# Reshaping a minibinder for a nucleotidyltransferase domain

The target is a nucleotidyltransferase domain-containing protein from the TACK group of archaea. Its site spans helices, strands and loops, combining aromatic side chains with acidic and basic patches.

Target sequence: MDEATLVDLIKGTLEDWRKFFEDPLKYARLIKQVVCGFDPEARVILFGSAAKGLLKPSSDIDVLVVTSLAEDLHSRVKLRIKVKEALGHVTPIELHVVTPREFQEWYSRFLDVYVEV

The starting binder, 88 residues long: MLKKFYAVATVPYRRKGGDAKFYTVEVEIEAKSKKEAEEIAKKILKAKFIRSEESRGLSREEAESIFKSLDSNTKNPIVRIRIREIEN

This is the structural model for those sequences.
Amino acid sequence: MDEATLVDLIKGTLEDWRKFFEDPLKYARLIKQVVCGFDPEARVILFGSAAKGLLKPSSDIDVLVVTSLAEDLHSRVKLRIKVKEALGHVTPIELHVVTPREFQEWYSRFLDVYVEV
Amino acid sequence: MLKKFYAVATVPYRRKGGDAKFYTVEVEIEAKSKKEAEEIAKKILKAKFIRSEESRGLSREEAESIFKSLDSNTKNPIVRIRIREIEN
Repeated sequence: MDEATLVDLIKGTLEDWRKFFEDPLKYARLIKQVVCGFDPEARVILFGSAAKGLLKPSSDIDVLVVTSLAEDLHSRVKLRIKVKEALGHVTPIELHVVTPREFQEWYSRFLDVYVEV
Repeated sequence: MLKKFYAVATVPYRRKGGDAKFYTVEVEIEAKSKKEAEEIAKKILKAKFIRSEESRGLSREEAESIFKSLDSNTKNPIVRIRIREIEN
């Protein structure tokens, strides 16, 4: 890939990312649909700047996926691939896939403002 | 000889007056042992933490000190690393 082609790809990627910053909750709901197809009890939680309505173009969009499937290596990787297929492979979304035990014992203690989908 | 491991390393951190942030690394590591793989995963996580916190206004020295503090508690570890050996 030459430099001109790489520059064009980067420009297209940044333009595609605008939709995520304009309505992060829409894409958190899409993640919920995907993960619930594998684990109907999965929880999806939007947190950080997106949950506070303070997103900037340089921000990550942090999404926590709570599922017992996170315990198994194969299931964990398959789930992440399916989410990337639905969203696109390069997005500003930072996906955190954790078990219910990890969430209860650890992650929930650090959350302040969040939106559960 | 070298073995393959899958590592999930994470550290939560809340900025003063800021959002909760979880820094996460998921990576395959080649190492001689699980303990060596854990040390490598921690180094990658530390580098990610420091680089990100530097870009958000901390000096390198401040970011290193904070990570060391987060990594220092063996009773209630803030830095968590999960390692599984995988077959070739």

Every structure here is computed, and every binding outcome is inferred from those structures rather than measured. Each candidate is built from and compared with the parent sequence, the best design so far. Changes are always in the binder, and target residues are identified as such.

## p.Thr10Phe + p.Asp19Tyr

Problem: Thr10, on strand 1, grazes target Tyr107. Asp19, on strand 2, meets target Gly48, hydrogen-bonds to Ser49 and pairs with Lys52. Do aromatics suit these positions?

Solution: Predicted affinity falls. Phe10 rests on target Trp106 and Tyr107, but Tyr19 retains only packing against target Lys52. The added bulk may not repay the lost polar contacts.

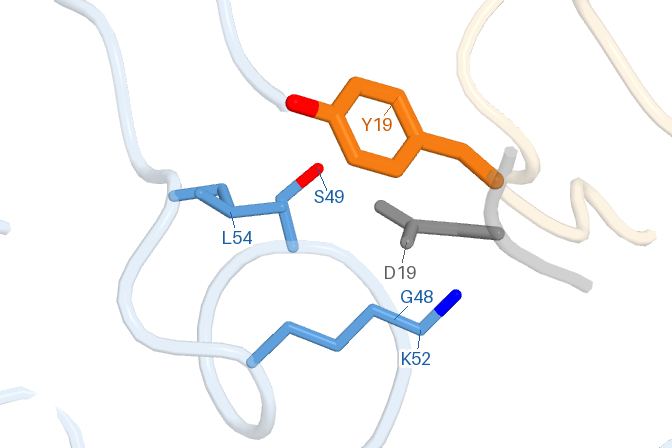
p.Asp19Tyr beside target Gly48, Ser49 and Lys52, with the old side chain gray, the new orange and target residues blue. Only one of the repeated predictions is pictured each time, with dashes for its possible hydrogen bonds; some don't hold up in repeat predictions, and the text doesn't count them.

## p.Arg14His + p.Asp19Lys + p.Asn76Tyr

Problem: Arg14, on strand 1, forms a salt bridge with target Asp112, as Asp19 does with target Lys52. Loop residue Asn76 has no steady partner. What follows from replacing them?

Solution: The candidate scores far below the parent sequence. It cannot be placed reliably on the target, possibly because both charge pairs are disrupted.

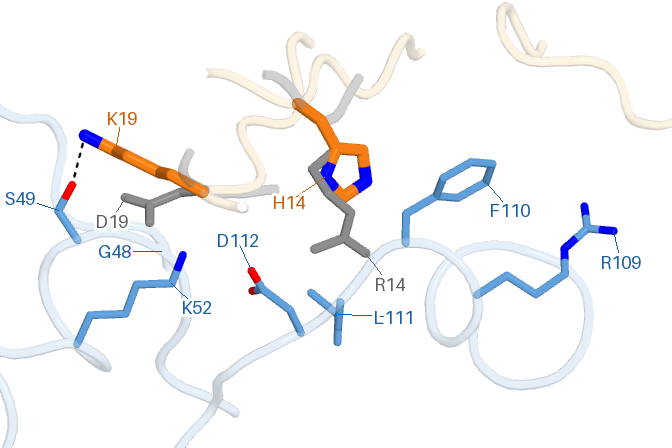
p.Asp19Lys and p.Arg14His with target Lys52 and Asp112.

## p.Pro12Ala + p.Asp19Val + p.Ile78Ala

Problem: Pro12, on strand 1, lies against target Trp106 and Phe110, which loop residue Ile78 only brushes. Asp19 pairs with target Lys52. How do compact nonpolar replacements fare?

Solution: Predicted affinity rises, and all three changes carry forward. Ala12 keeps both aromatic contacts, Val19 meets target Gly48 and Lys52, and new hydrogen bonds join binder Thr10 to target Tyr107 and the binder's Gly18 backbone to target Lys52. Removing proline and adding strand-friendly valine may seat the sheet better.

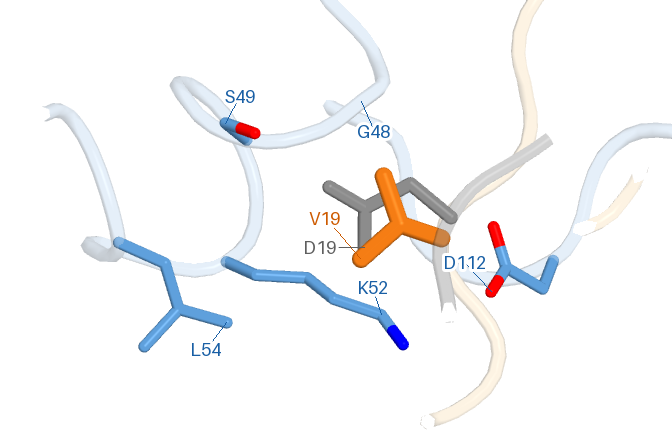
p.Asp19Val with target Gly48, Ser49 and Lys52.

## p.Ala12Tyr + p.Ala20Asn

Problem: Ala12 contacts target Trp106 and Phe110, while Ala20, on strand 2, skims target Phe47, Gly48, Phe110 and Leu111. Do larger residues help?

Solution: The candidate scores below the parent sequence. Asn20 hydrogen-bonds to target Asp112 and Tyr12 keeps its aromatic neighbors, but binder Arg14 and Asn76 lose hydrogen bonds. Tyrosine's bulk may displace nearby contacts.

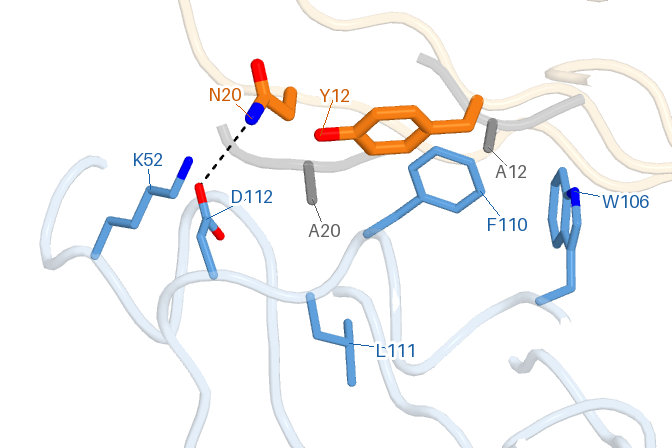
p.Ala20Asn and p.Ala12Tyr with target Trp106, Phe110 and Asp112.

## p.Glu38Arg + p.Arg84Gln

Problem: Glu38, on helix 1, has no lasting target contact, and Arg84, on strand 3, grazes target Leu73. Does altering their charges matter?

Solution: Predicted affinity is essentially unchanged, so the parent sequence stays. Gln84 settles against target Leu73, perhaps offset by the loss of binder Thr10's hydrogen bond.

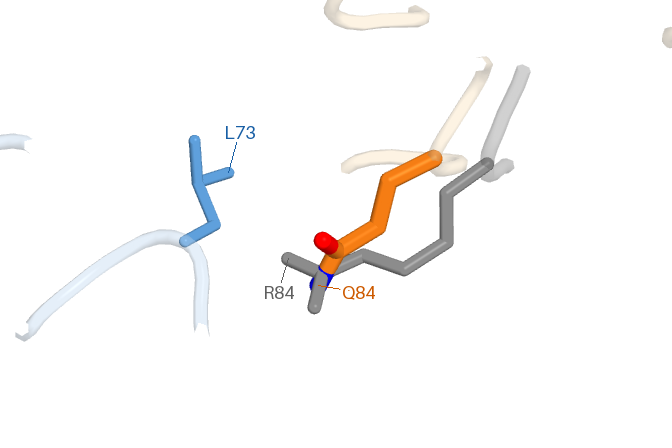
p.Arg84Gln beside target Leu73.

## p.Asn76Leu + p.Arg84Gln

Problem: Asn76 now hydrogen-bonds to target Arg109 and touches Phe110, while Arg84 still grazes target Leu73. What does glutamine do alongside a hydrophobic loop residue?

Solution: This candidate scores above the parent sequence and replaces it. Leu76 lies against target Arg109 and Phe110, and Gln84 both touches target Leu73 and hydrogen-bonds to its backbone. Leucine plausibly suits the aromatic ring and arginine's hydrocarbon stem, though neither change is tested alone.

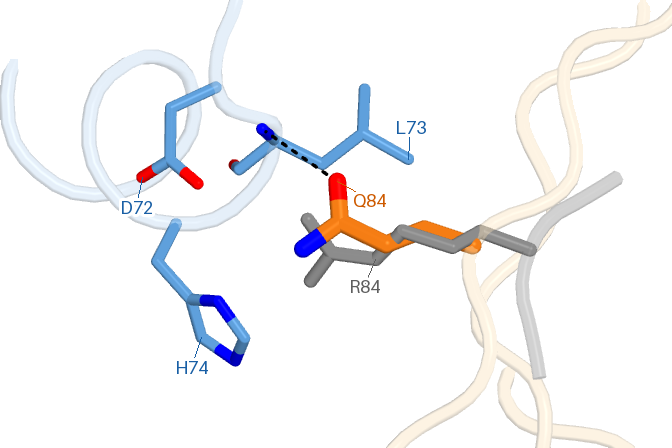
p.Arg84Gln with target Asp72, Leu73 and His74.

## p.Ala20Asn + p.Arg82Lys

Problem: Ala20 brushes target Phe47 and Phe110. Arg82, on strand 3, pairs with target Glu102, touches Leu73 and hydrogen-bonds to the Ala70 and Glu71 backbones. How does this exchange fare?

Solution: Predicted affinity rises, and both changes are kept. Asn20 hydrogen-bonds to target Asp112 and the Phe110 backbone. Lys82 retains the salt bridge but loses the backbone bonds, while binder Phe22 gains target Leu64 and His96. The earlier setback with Asn20 may therefore reflect its partner, Tyr12.

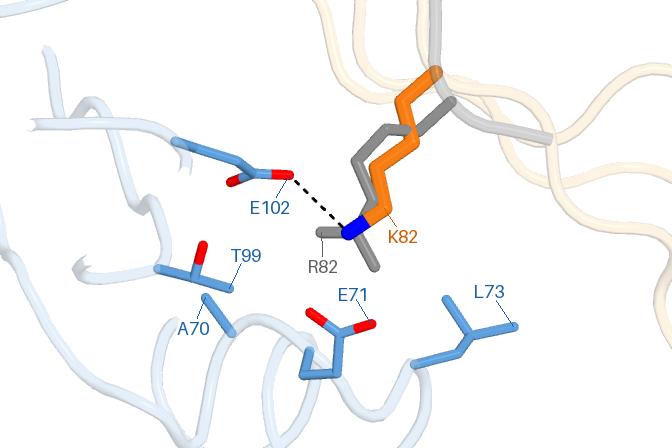
p.Arg82Lys with target Ala70, Glu71 and Glu102.

## p.Ser52Ala + p.Asp71Leu

Problem: Neither Ser52, on helix 1, nor Asp71, on helix 2, steadily contacts the target. Do helix-favoring replacements make a difference?

Solution: The candidate scores about level and is not kept. Neither new residue engages the target, which probably explains the result.

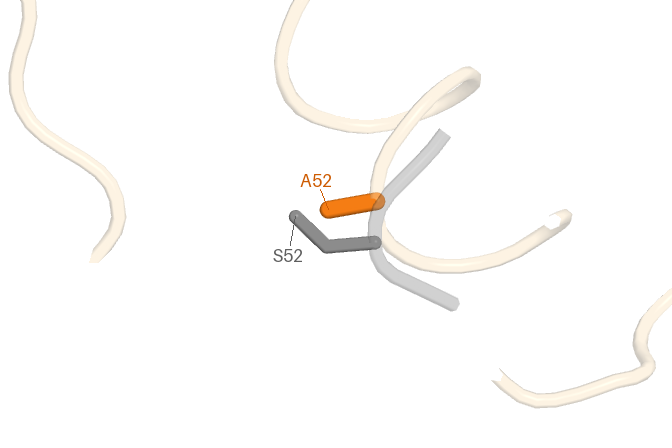
p.Ser52Ala, with no target residue near enough to draw.

## p.Val79Ile + p.Arg80Ala

Problem: On strand 3, Val79 grazes target Trp106, while binder Arg80 lies against that ring and pairs with target Glu102. What if one grows and the other shrinks?

Solution: Predicted affinity falls sharply. Ile79 adds no contact, and Ala80 still touches target Trp106 but cannot form the salt bridge, a likely cause. Binder Phe22 also loses target Leu64 and His96.

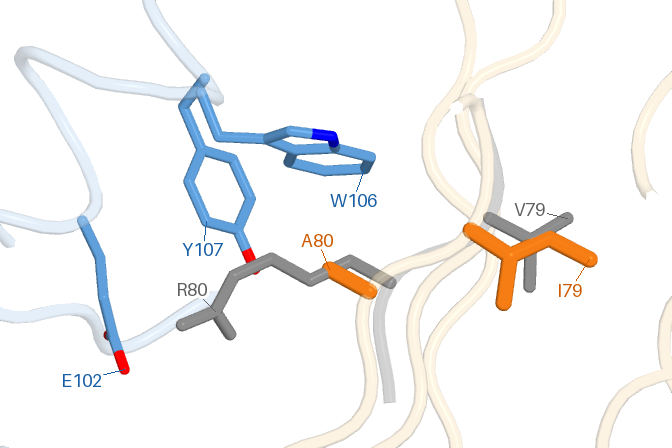
p.Arg80Ala and p.Val79Ile with target Glu102 and Trp106.

## p.Glu26Arg + p.Arg80Gln

Problem: Glu26, on strand 2, bridges target Arg76 and Arg80. The binder's own Arg80 pairs with target Glu102. Can other polar residues serve?

Solution: The candidate scores below the parent sequence. Arg26 hydrogen-bonds to the target's Leu95 backbone but faces the positive target Arg80. Gln80 hydrogen-bonds to target Glu102. These bonds seem insufficient to replace the charge pairs.

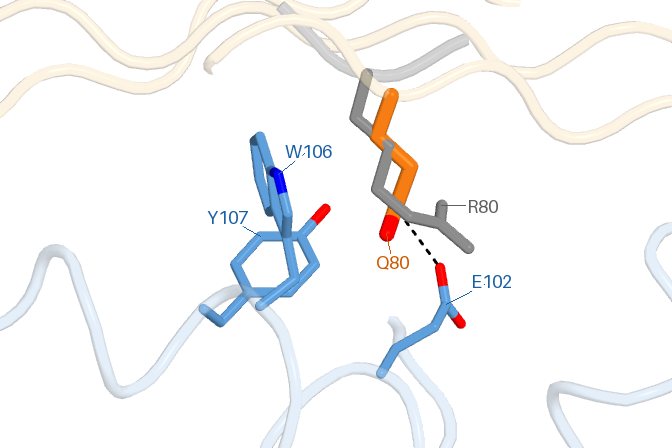
p.Arg80Gln with target Glu102 and Trp106.

## p.Arg14Lys + p.Leu76Tyr + p.Arg80Glu

Problem: Arg14 pairs with target Asp112, Leu76 covers target Arg109 and Phe110, and binder Arg80 pairs with target Glu102. What does replacing this trio do?

Solution: Predicted affinity falls steeply. Lys14 touches target Phe110 but loses the salt bridge, and Tyr76 only skims target Arg109. Glu80 sits near target Glu102, so repulsion probably compounds those losses.

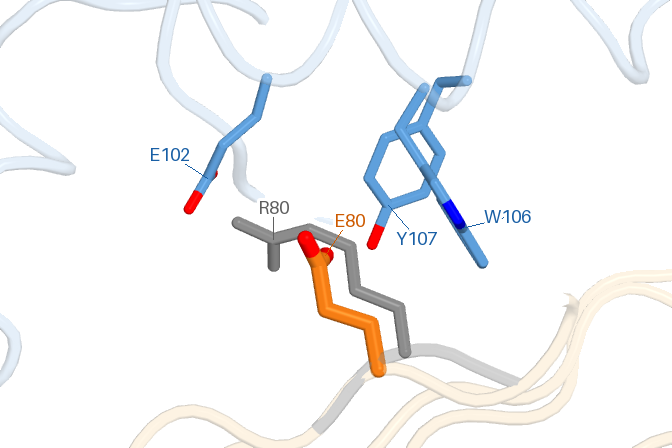
p.Arg80Glu with target Glu102 and Trp106.

## p.Glu26Arg + p.Ala78Leu + p.Arg80Gly

Problem: Binder Glu26 and Arg80 hold their salt bridges, and Ala78 rests on target Phe110. How does the interface respond to these replacements?

Solution: The candidate scores far below the parent sequence, with no dependable placement. Lost charge pairing and a flexible glycine within a strand could both contribute.

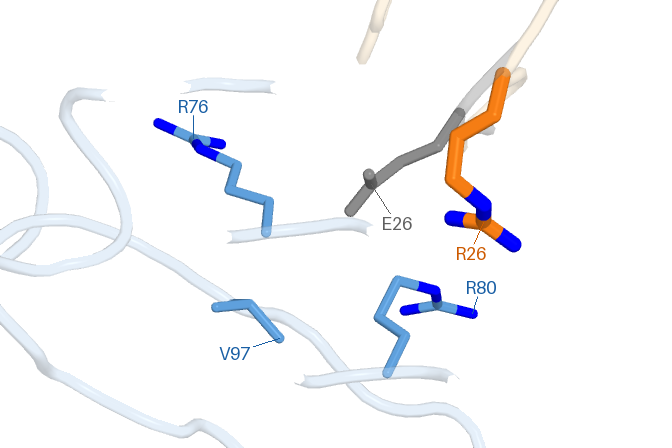
p.Glu26Arg with target Arg76, Arg80 and Val97.

## p.Lys21Asn + p.Leu76Tyr

Problem: Lys21, on strand 2, bridges target Asp60 and Asp62, and Leu76 covers target Arg109 and Phe110. Do an amide and a ring suit these sites?

Solution: Predicted affinity falls. Asn21 scarcely reaches target Asp62, and Tyr76 has no steady partner. The acidic pair probably prefers a long, positive side chain, though the lost loop packing may also matter.

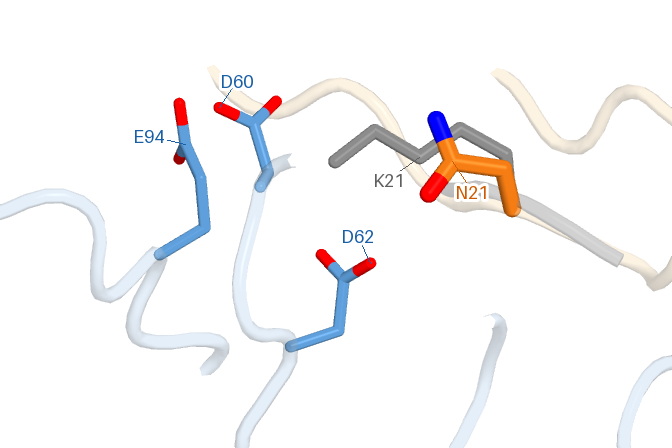
p.Lys21Asn with target Asp60, Asp62 and Glu94.

## p.Ala12Leu + p.Tyr23Arg

Problem: Ala12 sits against target Trp106 and Phe110, while Tyr23, on strand 2, lacks a steady contact. What do extra bulk and charge bring?

Solution: The result scores far below the parent sequence. Arg23 forms salt bridges with target Asp60 and Glu94, and Leu12 keeps the aromatic contacts, but the binder shifts, losing Val8's packing and Thr10's hydrogen bond. Crowding at position 12 or the new attraction may move the sheet.

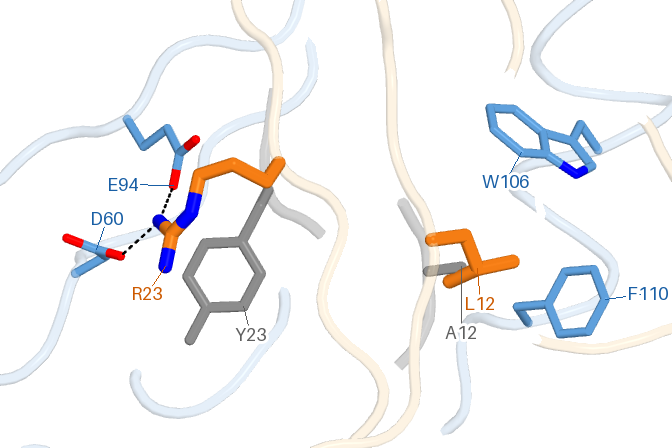
p.Ala12Leu and p.Tyr23Arg with target Asp60, Glu94, Trp106 and Phe110.

## p.Thr10Leu + p.Asn20Ile + p.Phe22Ile

Problem: Thr10 hydrogen-bonds to target Tyr107, and Asn20 to target Phe110 and Asp112. Phe22, on strand 2, nestles among target Phe47, Leu64, His96, Tyr107, Phe110 and Leu111. How do aliphatic replacements compare?

Solution: Predicted affinity falls a long way. Leu10 and Ile20 still pack but lose those hydrogen bonds. Ile22 gains target Trp106 yet misses Leu64, Phe110 and Leu111, suggesting it fills the pocket less fully.

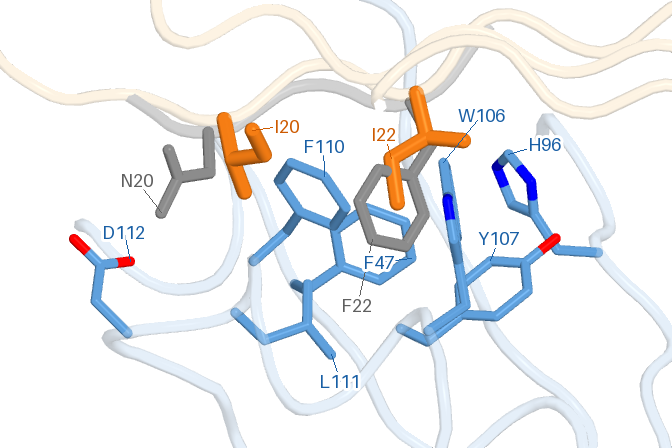
p.Phe22Ile and p.Asn20Ile with target Phe47, Tyr107, Phe110 and Asp112.

## p.Gly18Asp + p.Lys48Leu

Problem: The backbone of Gly18, on strand 2, hydrogen-bonds to target Lys52. Lys48, on helix 1, pairs with target Glu94. What happens when an acid is added and a base removed?

Solution: The candidate scores far below the parent sequence. Asp18 merely grazes target Lys52, and Leu48 finds no steady contact. Losing both polar links is a plausible cause.

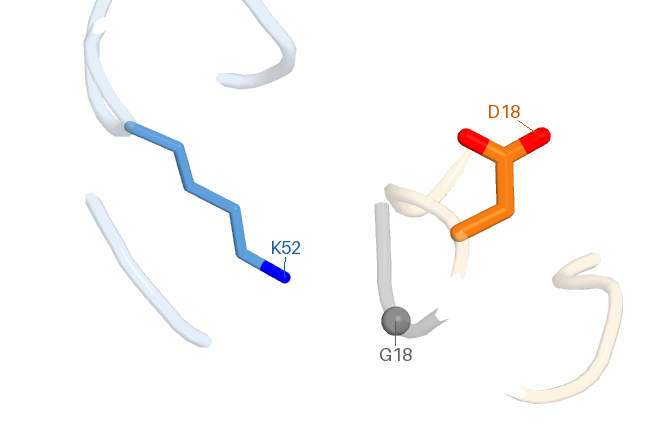
p.Gly18Asp beside target Lys52.

## p.Gly18Phe + p.Lys48Arg + p.Leu76Lys

Problem: Gly18 bonds to target Lys52, Lys48 pairs with target Glu94, and Leu76 covers target Arg109 and Phe110. How do longer side chains fare?

Solution: Predicted affinity holds roughly steady, and the parent sequence stays. Phe18 preserves the backbone bond, Arg48 the salt bridge and Lys76 the packing, with an added hydrogen bond to the target's Arg109 backbone. These positions seem tolerant when their interactions survive.

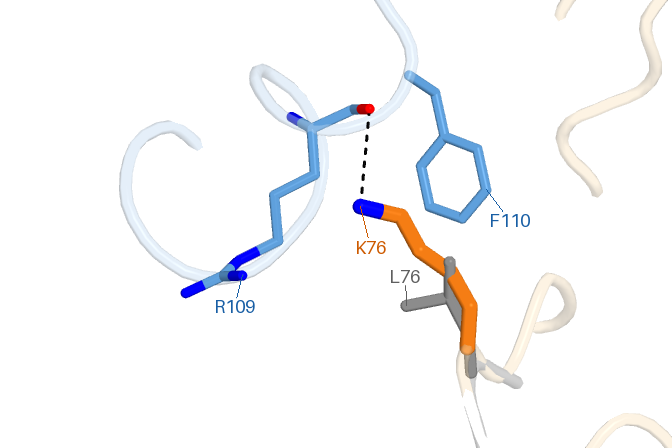
p.Leu76Lys with target Arg109 and Phe110.

## p.Arg15Val + p.Val19Ile + p.Ala78Met

Problem: Arg15, on strand 1, has no steady partner, Val19 meets target Gly48 and Ser49, and Ala78 touches target Phe110. Does more hydrophobic surface help?

Solution: Predicted affinity falls sharply. Val15 stays unengaged, Ile19 meets target Gly48 and Leu54, and Met78 keeps target Phe110. Binder Phe22 loses target Leu64 and His96, but the local contacts do not explain so large a drop.

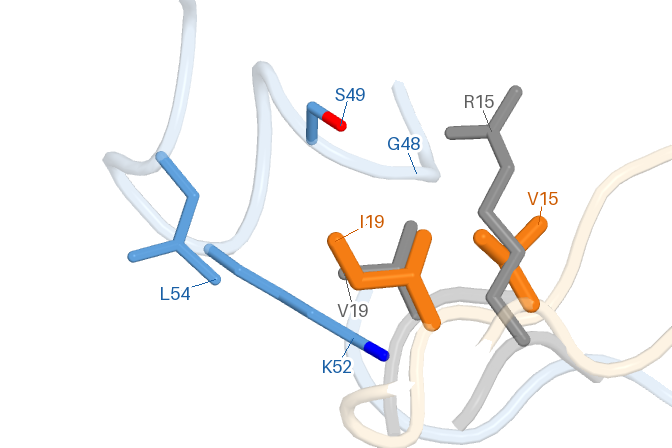
p.Val19Ile and p.Arg15Val with target Gly48, Ser49 and Leu54.

## What this target wants

The best design comes from the p.Ala20Asn + p.Arg82Lys candidate and carries p.Pro12Ala + p.Asp19Val + p.Ala20Asn + p.Asn76Leu + p.Ile78Ala + p.Arg82Lys + p.Arg84Gln overall. It scores far above the start, with a confidently predicted interface.

Its sequence: MLKKFYAVATVAYRRKGGVNKFYTVEVEIEAKSKKEAEEIAKKILKAKFIRSEESRGLSREEAESIFKSLDSNTKLPAVRIKIQEIEN

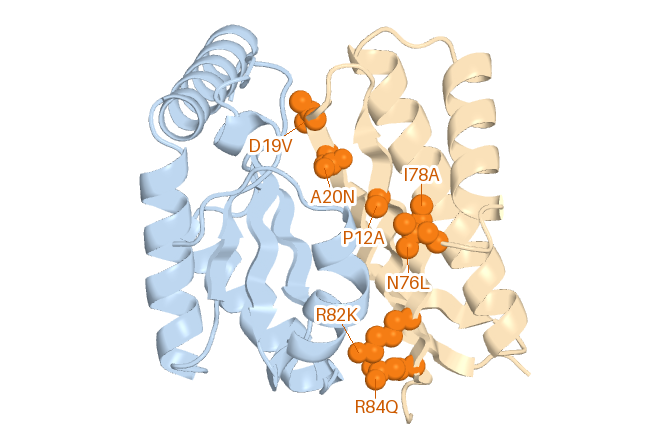
The final complex, with the target pale blue, the binder pale orange and side chains differing from the start as orange spheres.

Because changes come in groups, preferences at single positions are inferences. Around the target's aromatic patch, the predictions favor a binder with a ring at 22, small residues at 12 and 78, and leucine or lysine at 76. They also favor compact Val19 and the hydrogen-bonding side chains of Thr10 and Asn20.

Beyond that patch, they favor complementary charges: binder Arg14 facing target Asp112, Lys21 facing target Asp60 and Asp62, Glu26 facing target Arg76 and Arg80, a base at 48 facing target Glu94, and bases at 80 and 82 facing target Glu102. They disfavor removing or reversing the charges at binder positions 21, 26, 48 and 80, adding bulk at 12, placing tyrosine at 76, and gaining new contacts at the cost of shifting the sheet.